# Mutational analysis of a minibinder against ribosomal RNA large subunit methyltransferase H

Target, ribosomal RNA large subunit methyltransferase H: MQNIDLICIGKMNAKYFAEGVAEYQKRLAAFAAFRIIELPEEKIEEKNASDAVVKKALDKEGKAILSNVRKGAAIVAMCIEGRQISSDELAQFLADRANSGAGDVAFVIGSSHGLSDEVKKAAALRFSMGRITMPHQLARLVLTEQIYRACTINAGMKYHK

Starting binder: GEKISFEEMFEMLKEAREEADDGDRNLFDALKEIMERLRNAKNFDGLQDLKKALKDFVEKAKQ

A model of the two together, with the target as the first chain:
């Protein structure tokens, strides 16, 4: 069974988003060893939010992310400037990884400030779910659904339309 | 808060999808599927709050 980790910077504070994610996480158990890893967000005071301070915070978060990625796992970095791929393309990506000798995948969602350059450079895929900026917790819910959708495609199920 | 019907949510998502750039249409399709699947989820106390959060997001995205 493929390990699929969702590594997130910050906590899911809105209970309704967390409940939505949990419903899809239950469904994902049929296809993958899916787990969610929440890592601490670096605090940035609004009055001190210069580009350099943001970059330093992102670099620290990025190192924490990479230290939590399974050895040999393919990193999928969630970023708005990334590739807008179809559900079939995401499904093919997961299938190709599962058929390789190193099939694990880590999807990574950064803070509201994004991801470090180090994480983006390490990614096998920079994935965009659209150009519209989403609240962080909504992005987590949508991504969990997209992973589930890709798994159903690979299983030949009639979820994807 | 006021309750938002599923019918209102689906109409709002359909309208937003029709107005969206091609690259953003998959997002609204995903939101529609999320709402369809979660409408039948048992013990989902936060469903109305989720609908409100999605409505707020869609309204902001139209600007």
């Amino acid at each position: 069974m493929q390990n699929i980790d969702l590594i997130c910077i910050g906590k899911m504070n809105a209970k309704y988003f967390a409940e939505g994610v949990a419903e899809y996480q239950k469904r994902l158990a049929a296809f993958a060893a899916f787990r969610i890893i929440e890592l601490p967000e670096e605090k940035i005071e609004e009055k001190n939010a210069s580009d350099a301070v943001v970059k330093k915070a992102l670099d620290k978060e990025g190192k924490a992310i990479l230290s939590n990625v399974r050895k040999g796992a393919a990193i999928v970095a969630m970023c708005i400037e990334g590739r807008q791929i179809s559900s079939d393309e995401l499904a093919q990506f997961l299938a190709d990884r599962a058929n390789s000798g190193a099939g694990d995948v880590a999807f990574v969602i950064g803070s509201s400030h994004g991801l470090s350059d180090e994480v983006k450079k390490a990614a096998a895929l920079r994935f965009s779910m659209g150009r519209i900026t989403m609240p962080h917790q909504l992005a987590r819910l949508v991504l969990t659904e997209q992973i589930y959708r890709a798994c159903t495609i690979n299983a030949g199920m009639k979820y994807h339309k | 808060g006021e309750k938002i019907s599923f019918e209102e949510m689906f109409e709002m998502l359909k309208e937003a999808r029709e107005e969206a750039d091609d690259g953003d249409r998959n997002l609204f399709d995903a939101l529609k599927e999320i709402m369809e699947r979660l409408r039948n989820a048992k013990n989902f106390d936060g469903l109305q709050d989720l609908k409100k959060a999605l409505k707020d997001f869609v309204e902001k995205a139209k600007q």

All structures and binding outcomes reported here were computed, not measured.

Step 1. I34T with F44N was predicted to destabilize the complex greatly relative to the starting binder, the initial template. Binder Ile34 (helix 2) had packed against target Tyr24, Leu141, Val142 and Glu145, and Phe44 (helix 3) against target Tyr16 and Glu19. The variant could not be placed reliably, possibly because both replacements were smaller and more polar.

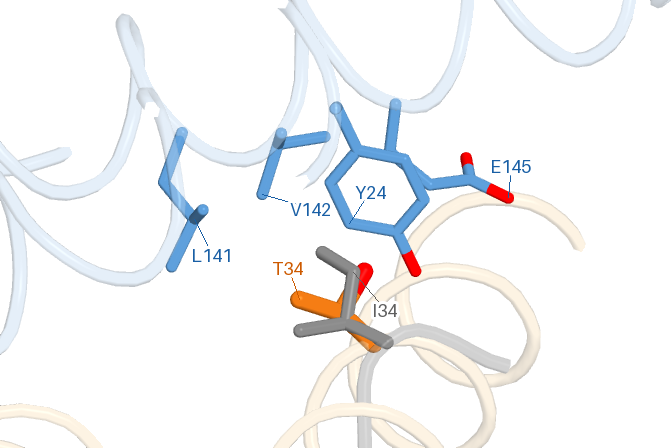
I34T with target Tyr24, Leu141, Val142 and Glu145; close-ups show old side chains in gray, new ones in orange and target residues in blue. These views use one predicted model apiece and draw its polar contacts as dashes; a bond that most other predictions lack is treated as absent in the text.

Step 2. K32M with F44D gave a large predicted loss. Binder Lys32 (helix 2) had only grazed target Lys161, and neither new residue made a lasting contact. Losing the aromatic packing of Phe44, and introducing an acid near target Glu19, seemed the likelier cause.

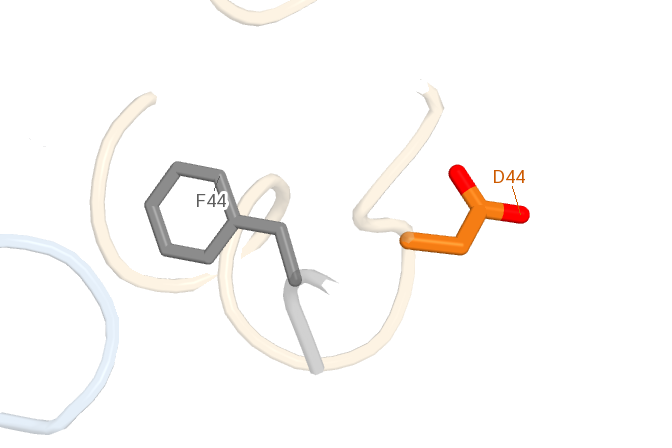
F44D, with the old binder laid onto the new pose and no target residue close enough to draw.

Step 3. I34G with L50N came out far behind in the prediction. Glycine removed the side chain that had met target Leu141 and Val142, while a polar amide replaced binder Leu50 (helix 3), which had rested against target Tyr16 and Phe17. No dependable binding mode emerged, consistent with the loss of two hydrophobic anchors.

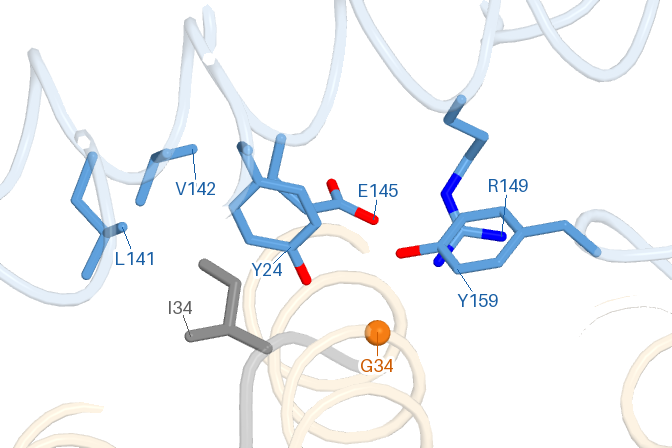
I34G with target Tyr24, Leu141, Val142, Glu145, Arg149 and Tyr159.

Step 4. With D24N and L27I, both in helix 2, predicted binding was sharply reduced. Binder Asp24 had hydrogen-bonded to the backbone of target Arg131 and packed on Ile132; Asn24 bonded to target Gln84 instead. Ile27 met target Met129, whereas Leu27 had covered Met134 and Val142. Binder Asn26 gained hydrogen bonds, but Phe28 and Ile34 lost packing, suggesting that the helix had shifted unfavorably.

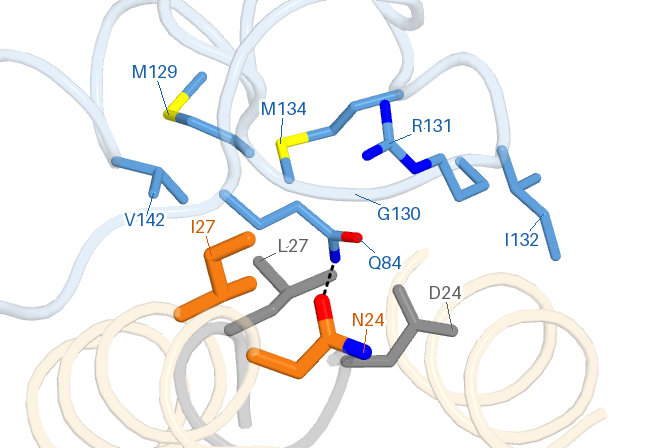
D24N and L27I with target Gln84, Met129, Gly130, Arg131, Ile132, Met134 and Val142.

Step 5. A53E with F57N, both in helix 3, was predicted to be highly damaging. Binder Ala53 had sat against target Tyr16, and Phe57 against Ile132, Met134 and Leu138. The variant's position was uncertain, and a charge and a small amide probably suited these largely nonpolar surfaces poorly.

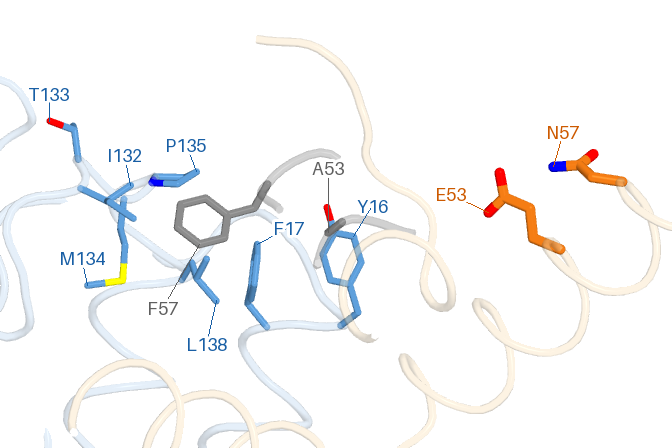
F57N and A53E laid onto the earlier pose, with target Tyr16, Phe17, Ile132, Met134 and Leu138.

Step 6. E33R with K60R produced a large predicted gain and became the template. Binder Glu33 (helix 2) had packed only on target Tyr159. Arg33 kept that contact, formed a salt bridge with target Glu145 and reached Arg149, His160 and Lys161, despite sharing a positive charge with Arg149. Binder Arg37 exchanged packing on target Tyr159 for a hydrogen bond to Tyr148. Position 60 (helix 3) went from no stable contact to brushing target Pro135, so the charge reversal at 33 was the likelier contributor, although it was not tested alone.

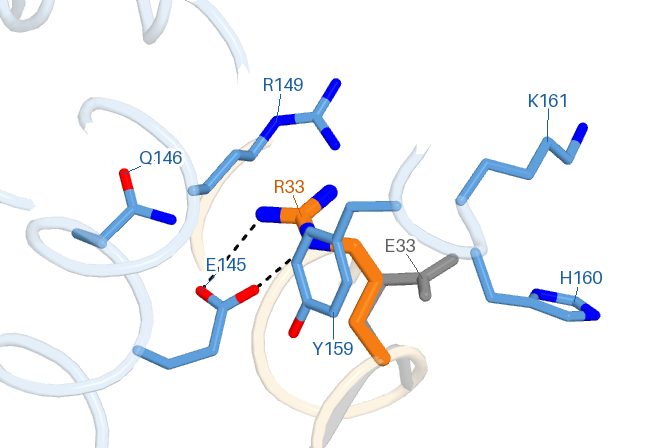
E33R with target Glu145, Gln146, Arg149, Tyr159, His160 and Lys161.

Step 7. D24Q with F57Y fell far behind the new template in the prediction. Binder Tyr57 retained the ring's packing and added a hydrogen bond to the backbone of target Ile132. However, Gln24 lost the bonds from Asp24 to the target Arg131 and Ile132 backbones, and binder Gly23, Leu27 and Phe28 also lost contacts. The longer, neutral side chain may have fitted this target loop poorly.

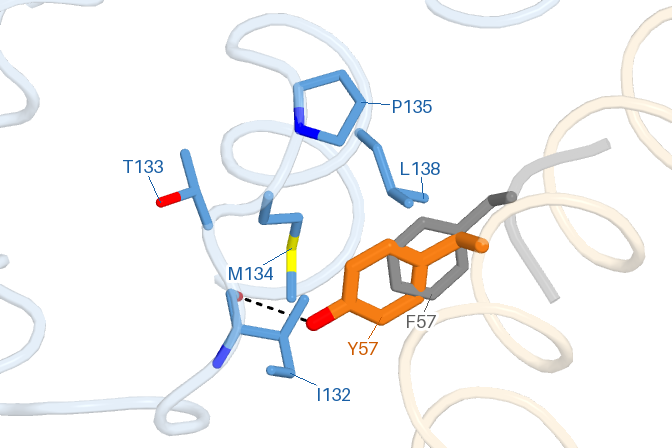
F57Y with target Ile132, Thr133, Met134, Pro135 and Leu138.

Step 8. Predicted binding dropped steeply with L27M and R37W, both in helix 2. Binder Met27 kept target Met134 but lost Val142. Arg37 had packed on target Tyr24 and Arg27 and bonded to Tyr148, whereas Trp37 lay against Gly20 and Glu23. Binder Arg33 also lost part of its packing. Relief of the like-charge pairing with target Arg27, and new contacts elsewhere, apparently did not compensate.

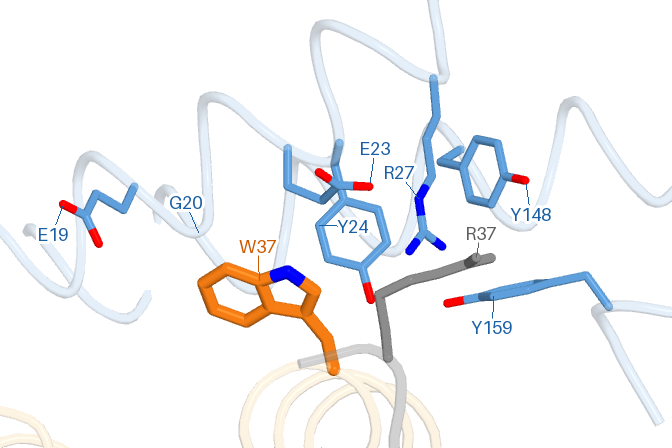
R37W with target Glu19, Gly20, Glu23, Tyr24, Arg27, Tyr148 and Tyr159.

Step 9. I34K with L50A was predicted to destabilize the complex severely, and no reliable arrangement was found. Lysine brought a charge to the binder position facing target Leu141 and Val142, while alanine shortened the side chain that had reached target Tyr16, Phe17 and Leu141. As in steps 1 and 3, reduced hydrophobic packing was a plausible explanation.

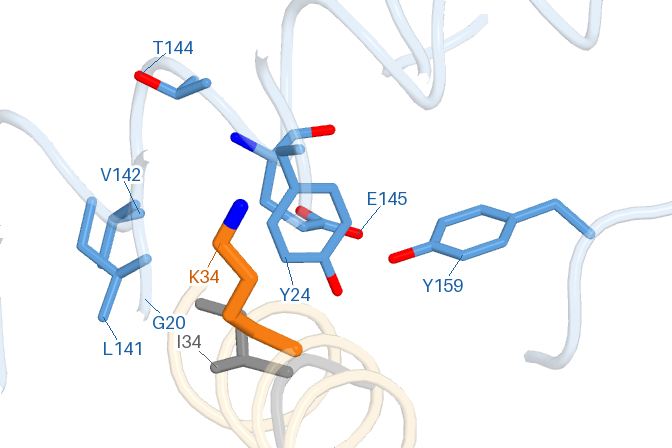
I34K laid onto the earlier pose, with target Tyr24, Leu141, Val142 and Glu145.

Step 10. F44Y with A53M resulted in a large predicted loss. Binder Phe44 had contacted target Tyr16, Glu19 and Gly20, and Ala53 had touched Tyr16. The added hydroxyl or the longer methionine may have crowded this surface, but the variant's placement was too uncertain to tell.

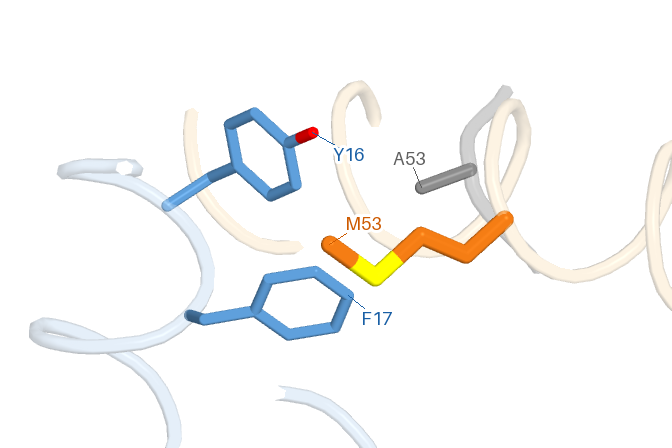
A53M laid onto the earlier pose, with target Tyr16 and Phe17.

Step 11. F28L with D49F came out far behind in the prediction, without a trustworthy binding mode. Binder Phe28 (helix 2) had packed on target Ile132, and Asp49 (helix 3) on Tyr16. Both replacements were hydrophobic, so shape may have mattered more than nonpolar character alone.

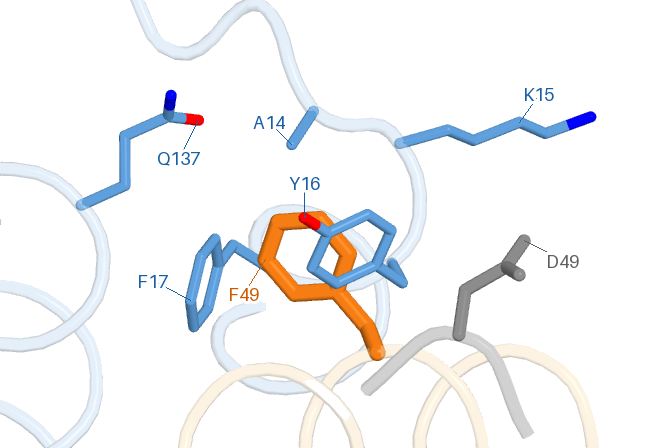
D49F laid onto the earlier pose, with target Ala14, Lys15, Tyr16, Phe17 and Gln137.

Step 12. D24N with K32L greatly reduced predicted binding. Binder Asn24 kept the hydrogen bond to the target Arg131 backbone and the packing on Ile132, but lost the bond to the Ile132 backbone. Leu32 made no persistent contact. Binder Asp29 gained a salt bridge with target Arg149, while Arg33 lost packing on Arg149, His160 and Lys161. A carboxylate may accept the loop's backbone hydrogen bonds better than an amide, although these small changes only partly explained so large a loss.

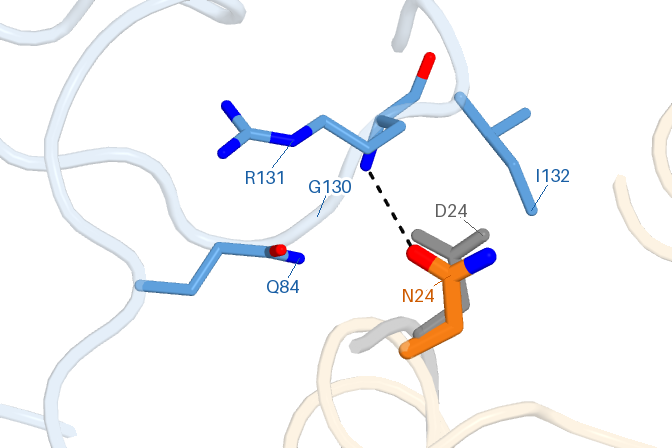
D24N with target Gln84, Gly130, Arg131 and Ile132.

Step 13. F28Y with D49L was predicted to be very damaging. The variant could not be positioned with confidence, leaving the former contacts with target Ile132 and Tyr16 in doubt. As in step 11, binder Asp49 had been made hydrophobic, but the accompanying mutation of Phe28 prevented assigning the loss to either site.

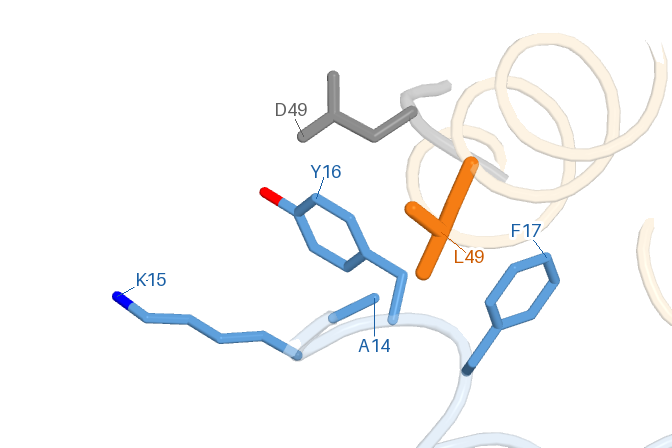
D49L with target Ala14, Lys15, Tyr16 and Phe17.

Step 14. G46I with A61L, both in helix 3, improved predicted binding and was carried forward as the template. Binder Gly46 had offered a backbone hydrogen bond to target Glu19; Ile46 instead packed on Lys15, Tyr16 and Glu19. Leu61, like Ala61, contacted target Ile132. Binder Lys42 took up packing on target Glu19 as Phe44 lost it, and Arg37 traded its bond to target Tyr148 for packing on Tyr159. Greater nonpolar coverage at the two ends of the helix probably helped, though neither mutation was isolated.

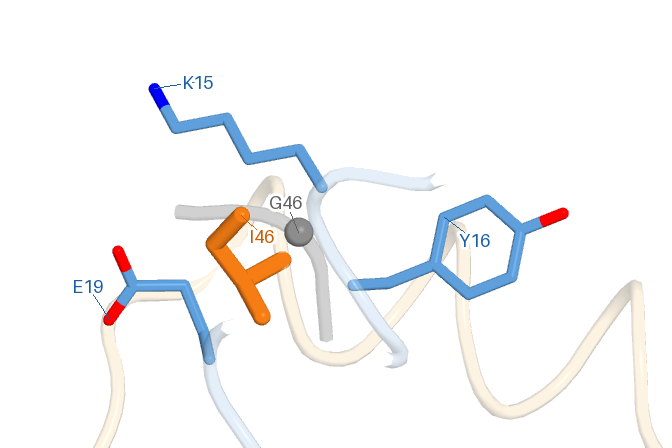
G46I with target Lys15, Tyr16 and Glu19.

Step 15. N26R with L38Y, both in helix 2, gave a large predicted loss against this template, and no well-defined complex. Binder Asn26 had lightly touched target Ile85 and Ser86, and Leu38 had packed on Gly20 and Glu23. Both replacements were larger and may have lacked room, particularly where the target glycine allowed close approach.

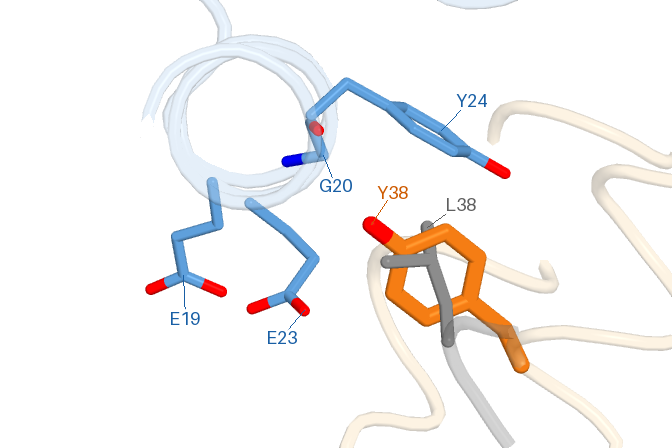
L38Y with target Glu19, Gly20, Glu23 and Tyr24.

Step 16. K32L with A53S was predicted to destabilize the complex strongly. Binder Lys32 had no stable target contact, and serine added only a hydroxyl to the residue facing target Tyr16. With the variant's placement unresolved, the contacts did not explain the size of the loss.

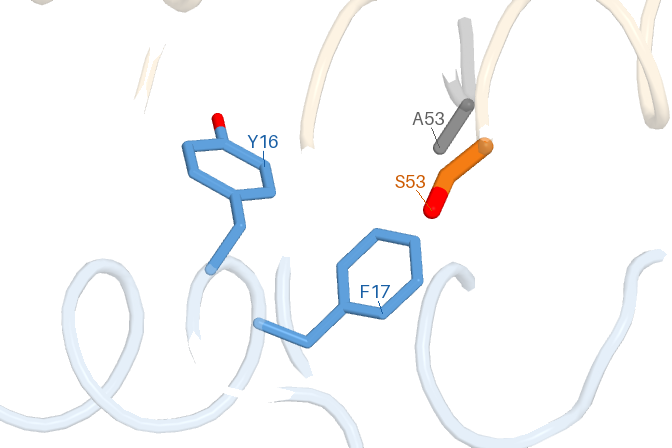
A53S with target Tyr16 and Phe17.

Step 17. D24L with L61V left the binder far behind in the prediction, with no reliable position on the target. Leucine could not supply the side-chain hydrogen bonds of binder Asp24 to the target Arg131 and Ile132 backbones, and valine shortened the residue contacting Ile132. Either change could have loosened the hold on this loop.

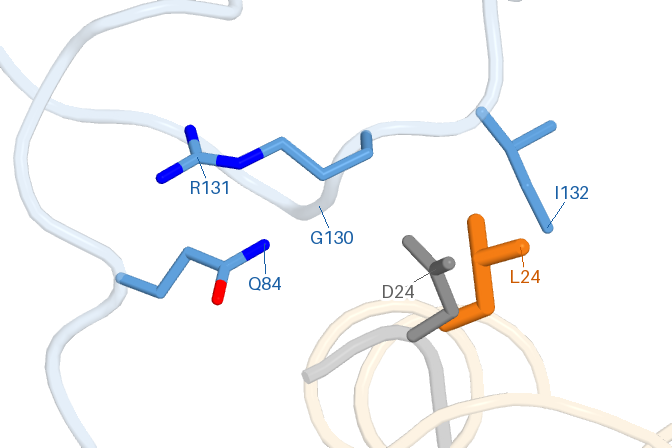
D24L laid onto the earlier pose, with target Gln84, Gly130, Arg131 and Ile132.

The best design was the template from step 14, carrying E33R, G46I, K60R and A61L. It came out far ahead of the starting binder in the prediction, with a confidently modelled interface.

Final binder: GEKISFEEMFEMLKEAREEADDGDRNLFDALKRIMERLRNAKNFDILQDLKKALKDFVERLKQ

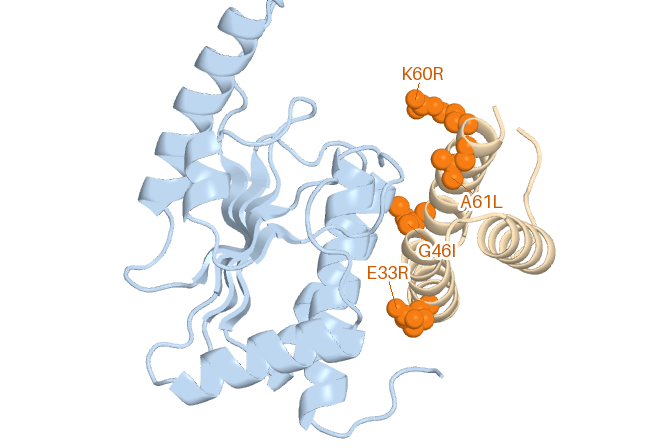
The final complex, with the target in pale blue, the binder in pale orange and side chains differing from the start as orange spheres.

The predictions favored a hydrophobic interface supplied by binder helices 2 and 3. Binder Leu27, Phe28, Leu54, Phe57 and Leu61 covered the target patch formed by Ile132, Met134 and Leu138, while Ile34 met target Tyr24, Leu141 and Val142. Around target Tyr16, the favored binder residues were aliphatic Ile46 and Leu50, a small Ala53, and Asp49. At the polar sites, the predictions favored binder Asp24 against the target Arg131–Ile132 backbone, Arg33 beside target Glu145, Arg37 along target Tyr24 and Tyr159, and Lys42 paired with target Glu19 and Glu23.

The predictions disfavored variants that replaced Asp24, put small or polar residues at binder positions 34, 50 or 57, enlarged Leu38 or Ala53, or made Asp49 hydrophobic. Variants replacing Phe44 or Lys32 also fared poorly, although neither was among the final interface residues. Because every step combined two mutations, these preferences at individual positions remain inferences.